User: What is the target, and where does the binder sit?

Model: It is a CCA-adding enzyme C-terminal domain-containing protein from the Rhizobium/Agrobacterium group, possibly just one domain. The site is a largely helical, nonpolar surface bordered by charges. All structures and binding effects here are computed, not measured, and may be mistaken.

User: Here is the target: MPKDAERLAALAARLRLSKAETRFLDHFARAPKPAESIKDAVFDRDLYRYGTEGIIAVLKLELASARTRAEDDSGAMARTARLSALLKRAEAFVKPQFPLSGADVLAAGVEPGPRVGKVLKTIEDEWVAASFAADRAKLIARIKDLSGT

And the starting binder: DEEEEEEEEELAGLTAKELSDLVEKAMKYFQKAFELADEAGEDDEEFEEQRDKYKKLVKKAIKLAQIIVKAN

The first candidate puts glutamate in place of the binder's Lys17, which grazes the target's Thr68, and methionine in place of Phe47, which rests on the target's Arg14 and Leu15. What happens?

Model: Predicted binding is weaker, with no reliable pose. Losing the ring or reversing the charge could be responsible.

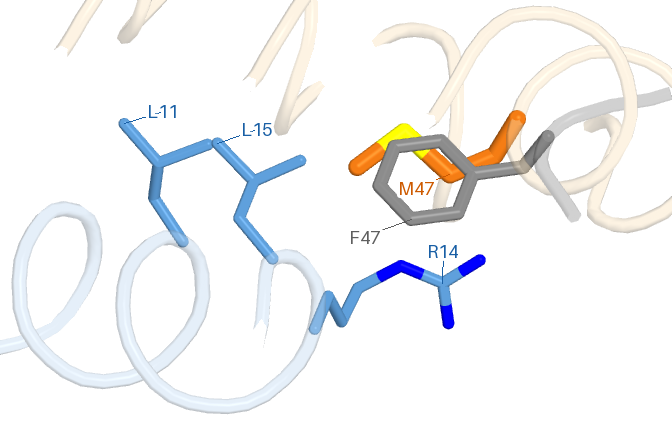
Methionine in place of Phe47 near the target's Leu11, Arg14 and Leu15, with the old side chain gray, the new orange and target residues blue. In every panel, a dashed line is a polar contact in that particular model; the discussion ignores those that don't recur across predictions.

User: What about tyrosine in place of Lys59, which salt-bridges the target's Glu21, and threonine in place of Ala65, which touches its Phe24?

Model: The pair is predicted to be harmless but is not kept. Tyr59 only brushes Glu21, while Thr65 adds the target's Leu61, perhaps offsetting the lost bridge.

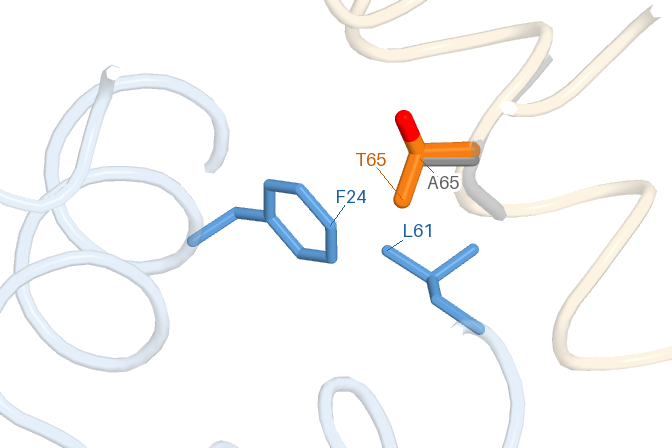
Threonine in place of Ala65, with the target's Phe24 and Leu61.

User: And aspartate in place of both Ala16, which skims the target's Ala64 and Thr68, and Glu42, which has no steady contact?

Model: The modelled interaction gets stronger, making this the best design so far. Asp42 stays free, and Asp16 now also grazes the target's Arg67. Charge attraction may help, though such faint contacts explain little.

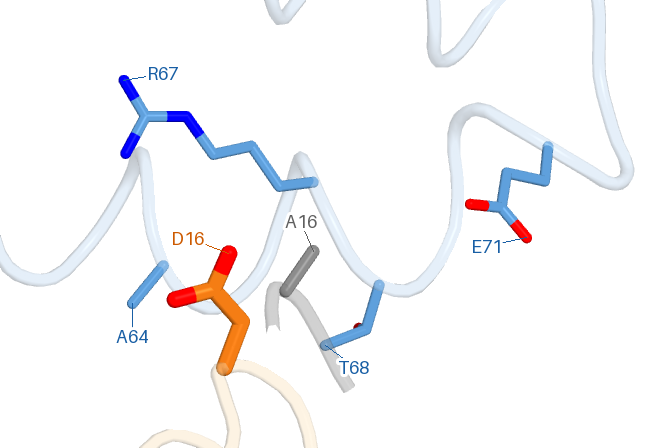
Aspartate in place of Ala16, with the target's Ala64, Arg67, Thr68 and Glu71.

User: Next comes asparagine in place of Asp38, which salt-bridges the target's Arg7, with tyrosine in place of both Phe47 and Ala65. Those touch its Leu11, Arg14 and Leu15, and its Phe24, respectively.

Model: This is predicted to be harmful, and the binder's placement is uncertain. Asparagine gives up the bridging charge, and either tyrosine might crowd the interface.

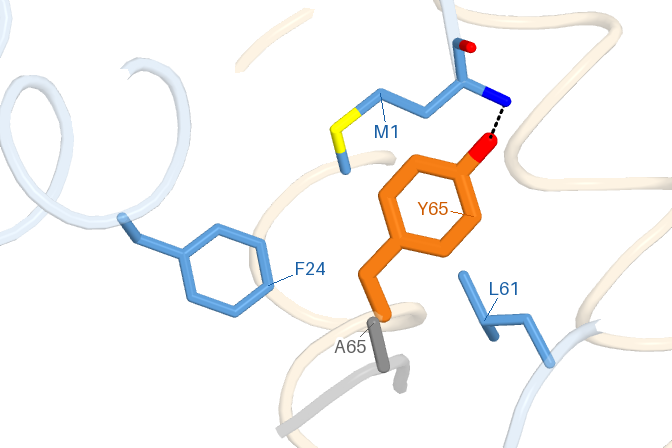
Tyrosine in place of Ala65, with the target's Met1, Phe24 and Leu61.

User: Suppose we have tyrosine in place of Lys55, glutamine in place of Ile62 and phenylalanine in place of Gln66. On the target, Lys55 touches Leu15 and Leu17 and hydrogen-bonds to Arg16's backbone, Ile62 contacts Glu21, Phe24 and Leu25, and Gln66 meets Phe24.

Model: Predicted binding is far weaker, without a trustworthy pose. Polar glutamine plausibly suits the greasy patch under Ile62 poorly, but the other mutations could contribute.

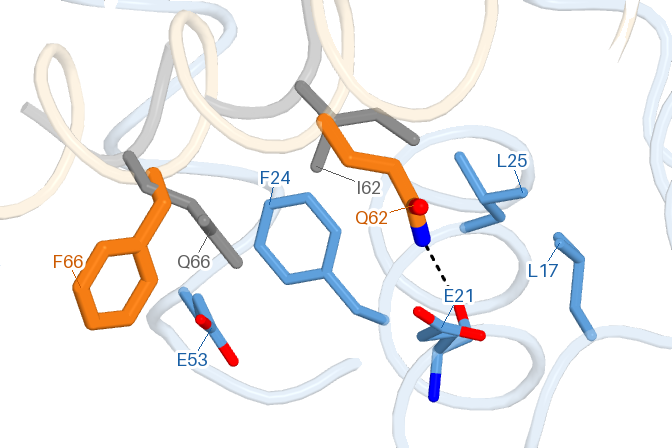
Glutamine in place of Ile62 and phenylalanine in place of Gln66, with the target's Leu17, Glu21, Phe24, Leu25 and Glu53.

User: What about tyrosine in place of Asp16, Phe47 and Lys59, which lie by the target's Arg67, Leu15 and Glu21, respectively?

Model: The trio is predicted to be very damaging, and no dependable pose emerges. Removing two charges that face opposite ones may compound a poor fit at 47.

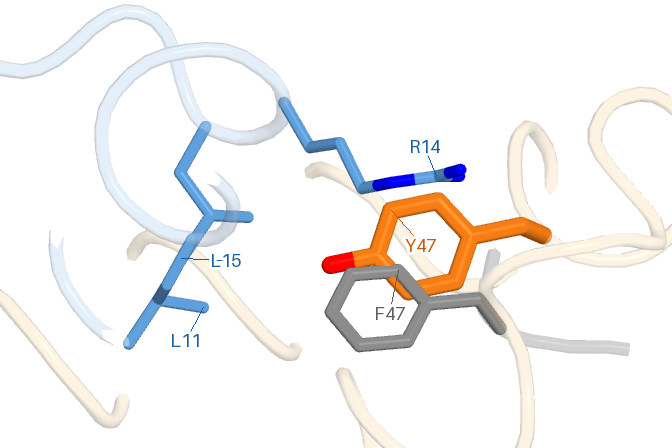
Tyrosine in place of Phe47, with the target's Leu11, Arg14 and Leu15.

User: And glutamate in place of Asp38, the partner of the target's Arg7, with leucine in place of Ala65, against its Phe24?

Model: Predicted binding is about the same, so neither is kept. Glu38 preserves the salt bridge, and Leu65 adds the target's Leu61, suggesting room for a midsized side chain.

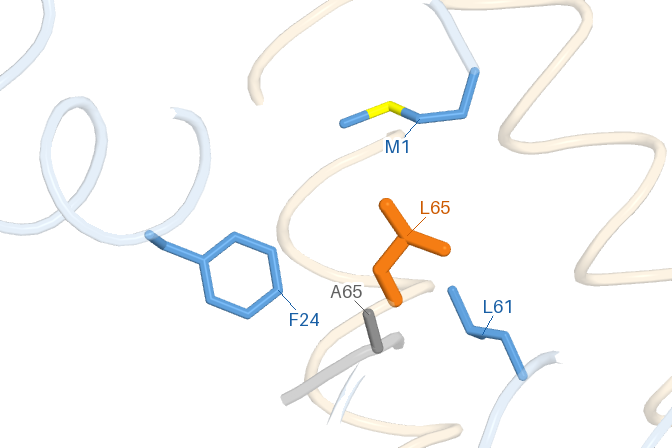
Leucine in place of Ala65, with the target's Met1, Phe24 and Leu61.

User: Now consider leucine in place of Arg51 and isoleucine in place of Val69. On the target, Arg51 hydrogen-bonds to Arg14's backbone, touches Leu15 and sits near the like-charged Arg16. Val69 contacts Ala57 and Lys60.

Model: They are predicted to be tolerated, without displacing the best design so far. Leu51 keeps only Leu15, while Ile69 adds the target's Phe24 and Leu61. Added packing and less repulsion may balance the lost hydrogen bond.

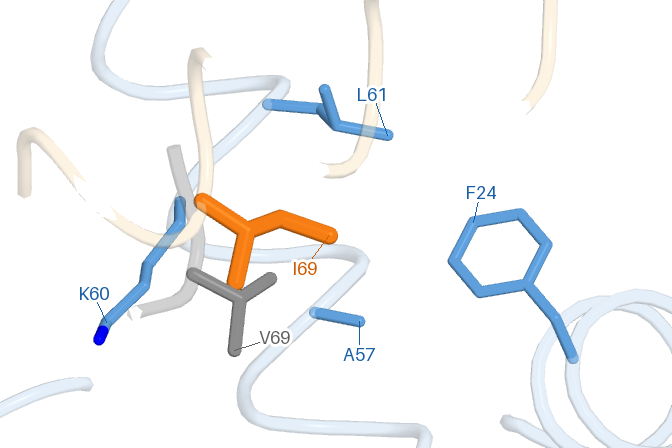
Isoleucine in place of Val69, with the target's Phe24, Ala57, Lys60 and Leu61.

User: How about asparagine in place of Phe47, tryptophan in place of Ala65 and glutamate in place of Asn72? The originals touch the target's Leu11, Arg14 and Leu15, its Phe24, and its Lys60, respectively.

Model: The modelled interaction gets much weaker, leaving the pose unresolved. Asparagine probably covers the leucines poorly, and tryptophan may be too large.

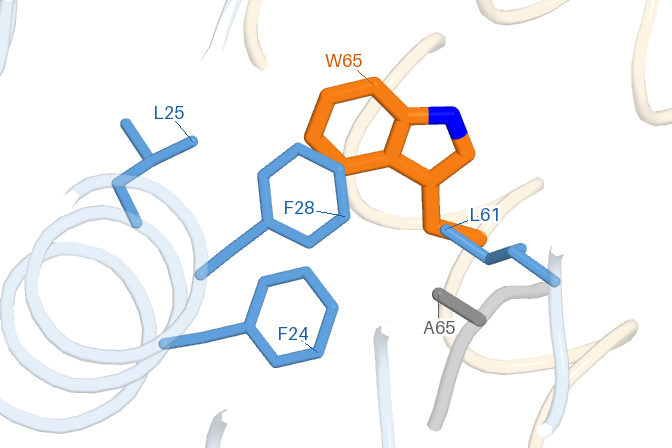
Tryptophan in place of Ala65, with the target's Phe24, Leu25, Phe28 and Leu61.

User: What of threonine in place of Ala37, which barely reaches the target's Leu11 and Arg14, with leucine in place of Ala65, beside its Phe24?

Model: Predicted binding is much stronger, and this becomes the best design so far. Thr37 settles against Leu11, and Leu65 meets the target's Phe24 and Phe28. Both seem to fill space over nonpolar residues. Leu65 brought no gain alongside Glu38, so its partner apparently matters.

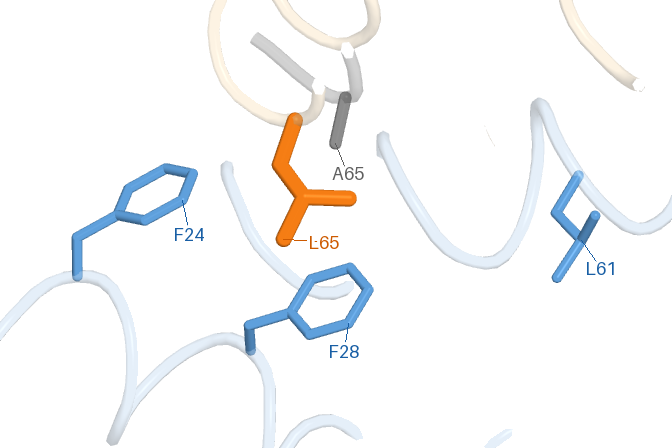
Leucine in place of Ala65, with the target's Phe24, Phe28 and Leu61.

User: Then take leucine in place of Phe34, which covers the target's Arg7, Leu8 and Leu11, and isoleucine in place of Val69, which contacts its Glu53, Ala57 and Lys60.

Model: These are predicted to be harmful. Leu34 keeps the same partners, and Ile69 trades Glu53 for the target's Phe24. Since Ile69 was tolerated earlier, the lost ring is the likelier cause.

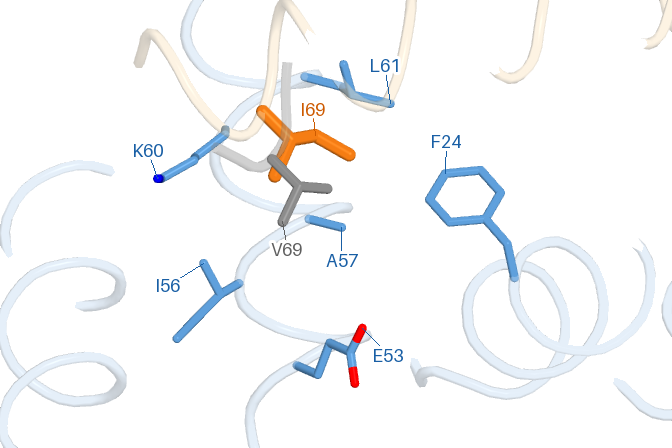
Isoleucine in place of Val69, with the target's Phe24, Glu53, Ile56, Ala57, Lys60 and Leu61.

User: And glutamate in place of Asp38, still bridging the target's Arg7, with leucine in place of Asn72, now without steady contact?

Model: The modelled interaction gets weaker. The bridge survives and Leu72 touches the target's Lys60, but the binder's Ala71 loses its backbone hydrogen bond to that lysine, possibly outweighing the new packing.

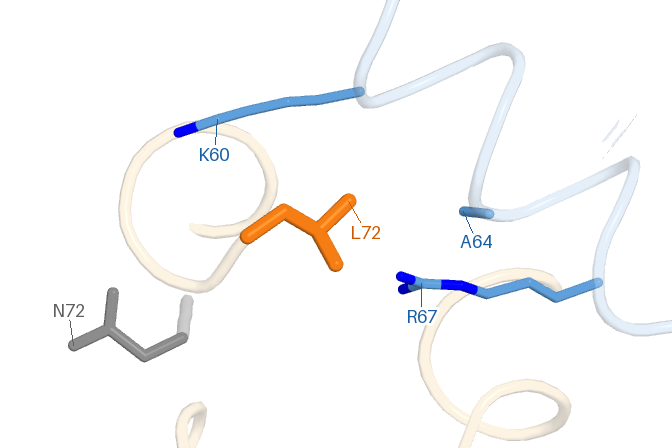
Leucine in place of Asn72 near the target's Lys60, Ala64 and Arg67, with the old binder overlaid on the new pose.

User: What about leucine in place of Ser20, phenylalanine in place of Met27 and isoleucine in place of Phe30? Ser20 has no steady partner, Met27 touches the target's Met1, Pro2 and Phe28, and Phe30 its Pro2, Leu8 and Leu25.

Model: The set is predicted to be advantageous, giving a new best design so far. Leu20 gains the target's Ala64, while Phe27 keeps only Phe28 and Ile30 only Leu8. Nonpolar fit may matter more than breadth of contact, though no single mutation can be credited.

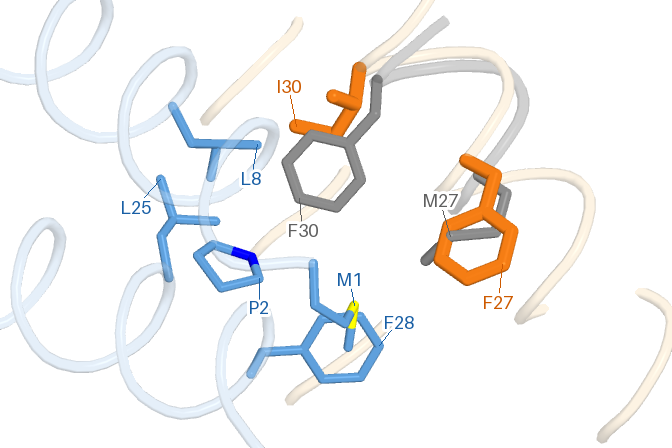
Isoleucine in place of Phe30 and phenylalanine in place of Met27, with the target's Met1, Pro2, Leu8, Leu25 and Phe28.

User: Consider glycine in place of Glu46, which has no lasting target contact, and isoleucine in place of Val69, which touches the target's Glu53 and hydrogen-bonds to its Lys60.

Model: Predicted binding is essentially unchanged, so neither carries forward. Gly46 stays free. Ile69 adds the target's Phe24 and Ala57, but the binder's Ile68 loses Ala57, so packing may simply be redistributed.

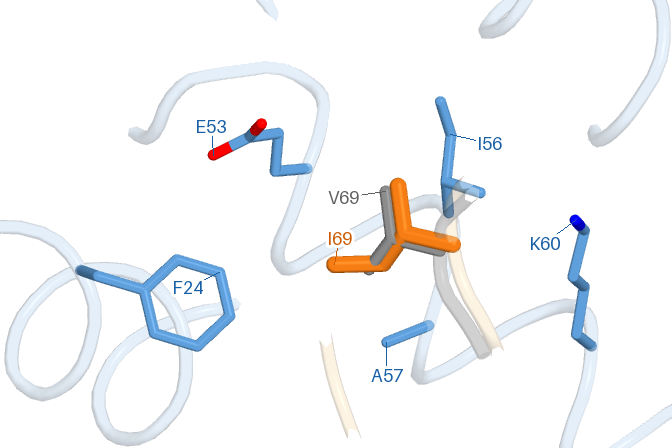
Isoleucine in place of Val69, with the target's Phe24, Glu53, Ile56, Ala57 and Lys60.

User: And valine in place of Phe47, on the target's Arg14 and Leu15, with leucine in place of Arg51, on its Leu15 and Arg16?

Model: This pair is predicted to be tolerated but is not adopted. Val47 retains Arg14 and Leu51 retains Leu15, so a ring at 47 seems dispensable here. Relief of repulsion from Arg16 may offset the lost contacts.

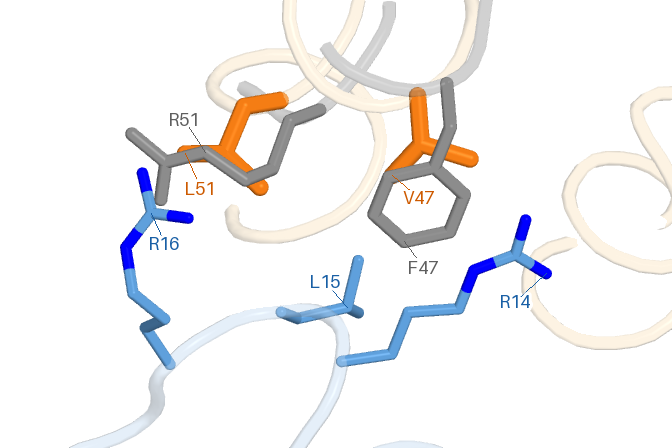
Leucine in place of Arg51 and valine in place of Phe47, with the target's Arg14, Leu15 and Arg16.

User: What about serine in place of Asp16, proline in place of Ala33 and arginine in place of Ile68? On the target, Asp16 now salt-bridges Arg67, Ala33 grazes Leu11, and Ile68 contacts Ala57 and Lys60.

Model: Predicted binding is far weaker. The binder shifts, Ser16 loses the bridge, Pro33 has no steady contact, and Arg68 only skims the target's Lys60, Leu61 and Ala64. Proline may distort the helix, and Lys60 may repel the arginine.

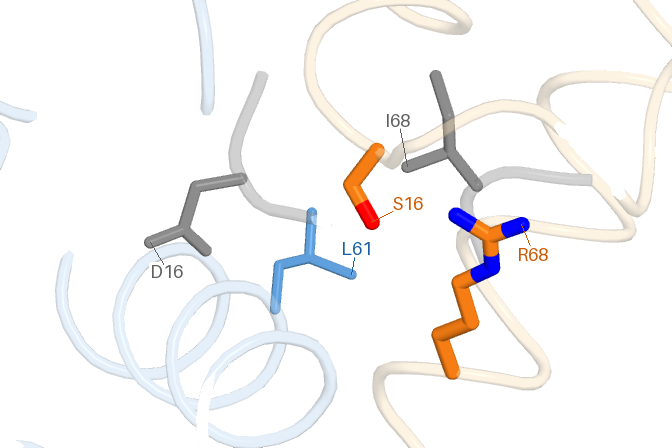
Serine in place of Asp16 and arginine in place of Ile68, with the target's Leu61 and the old binder overlaid on the new pose.

User: Which design is best overall?

Model: The one carrying Asp16, Leu20, Phe27, Ile30, Thr37, Asp42 and Leu65. Its predicted binding is far stronger than the starting binder's, with a confidently modelled interface.

Its sequence is: DEEEEEEEEELAGLTDKELLDLVEKAFKYIQKAFELTDEAGDDDEEFEEQRDKYKKLVKKAIKLLQIIVKAN

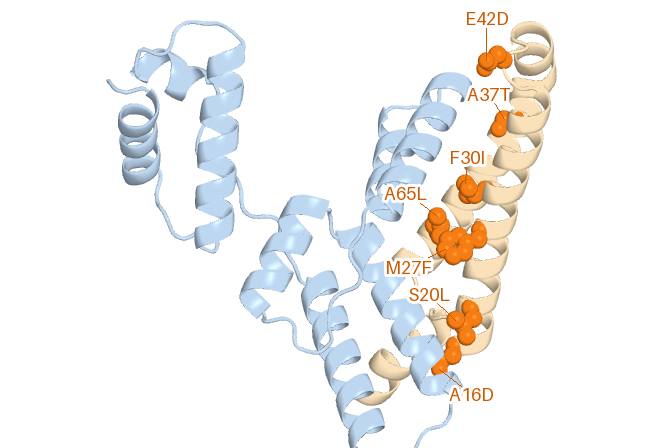
The final complex, with the target pale blue, the binder pale orange and side chains that differ from the start as orange spheres.

User: So what does this target want?

Model: The predictions favor broad nonpolar coverage. The binder's Ile30, Phe34 and Thr37 cover the target's Leu8 and Leu11, while Phe27, Ile62 and Leu65 cover its Phe24, Leu25 and Phe28. Binder position 20 suits leucine, and 47 suits phenylalanine, with valine tolerated alongside Leu51.

Around these, they favor acids at binder positions 16, 38 and 44, facing the target's Arg67, Arg7 and Arg14, and backbone hydrogen bonds from the binder's tail to the target's Lys60.

With the caveat that every mutation came with others, they argue against polar residues at binder positions 47 and 62, large rings at 65, a smaller side chain at 34, proline at 33 and positive charge at 68.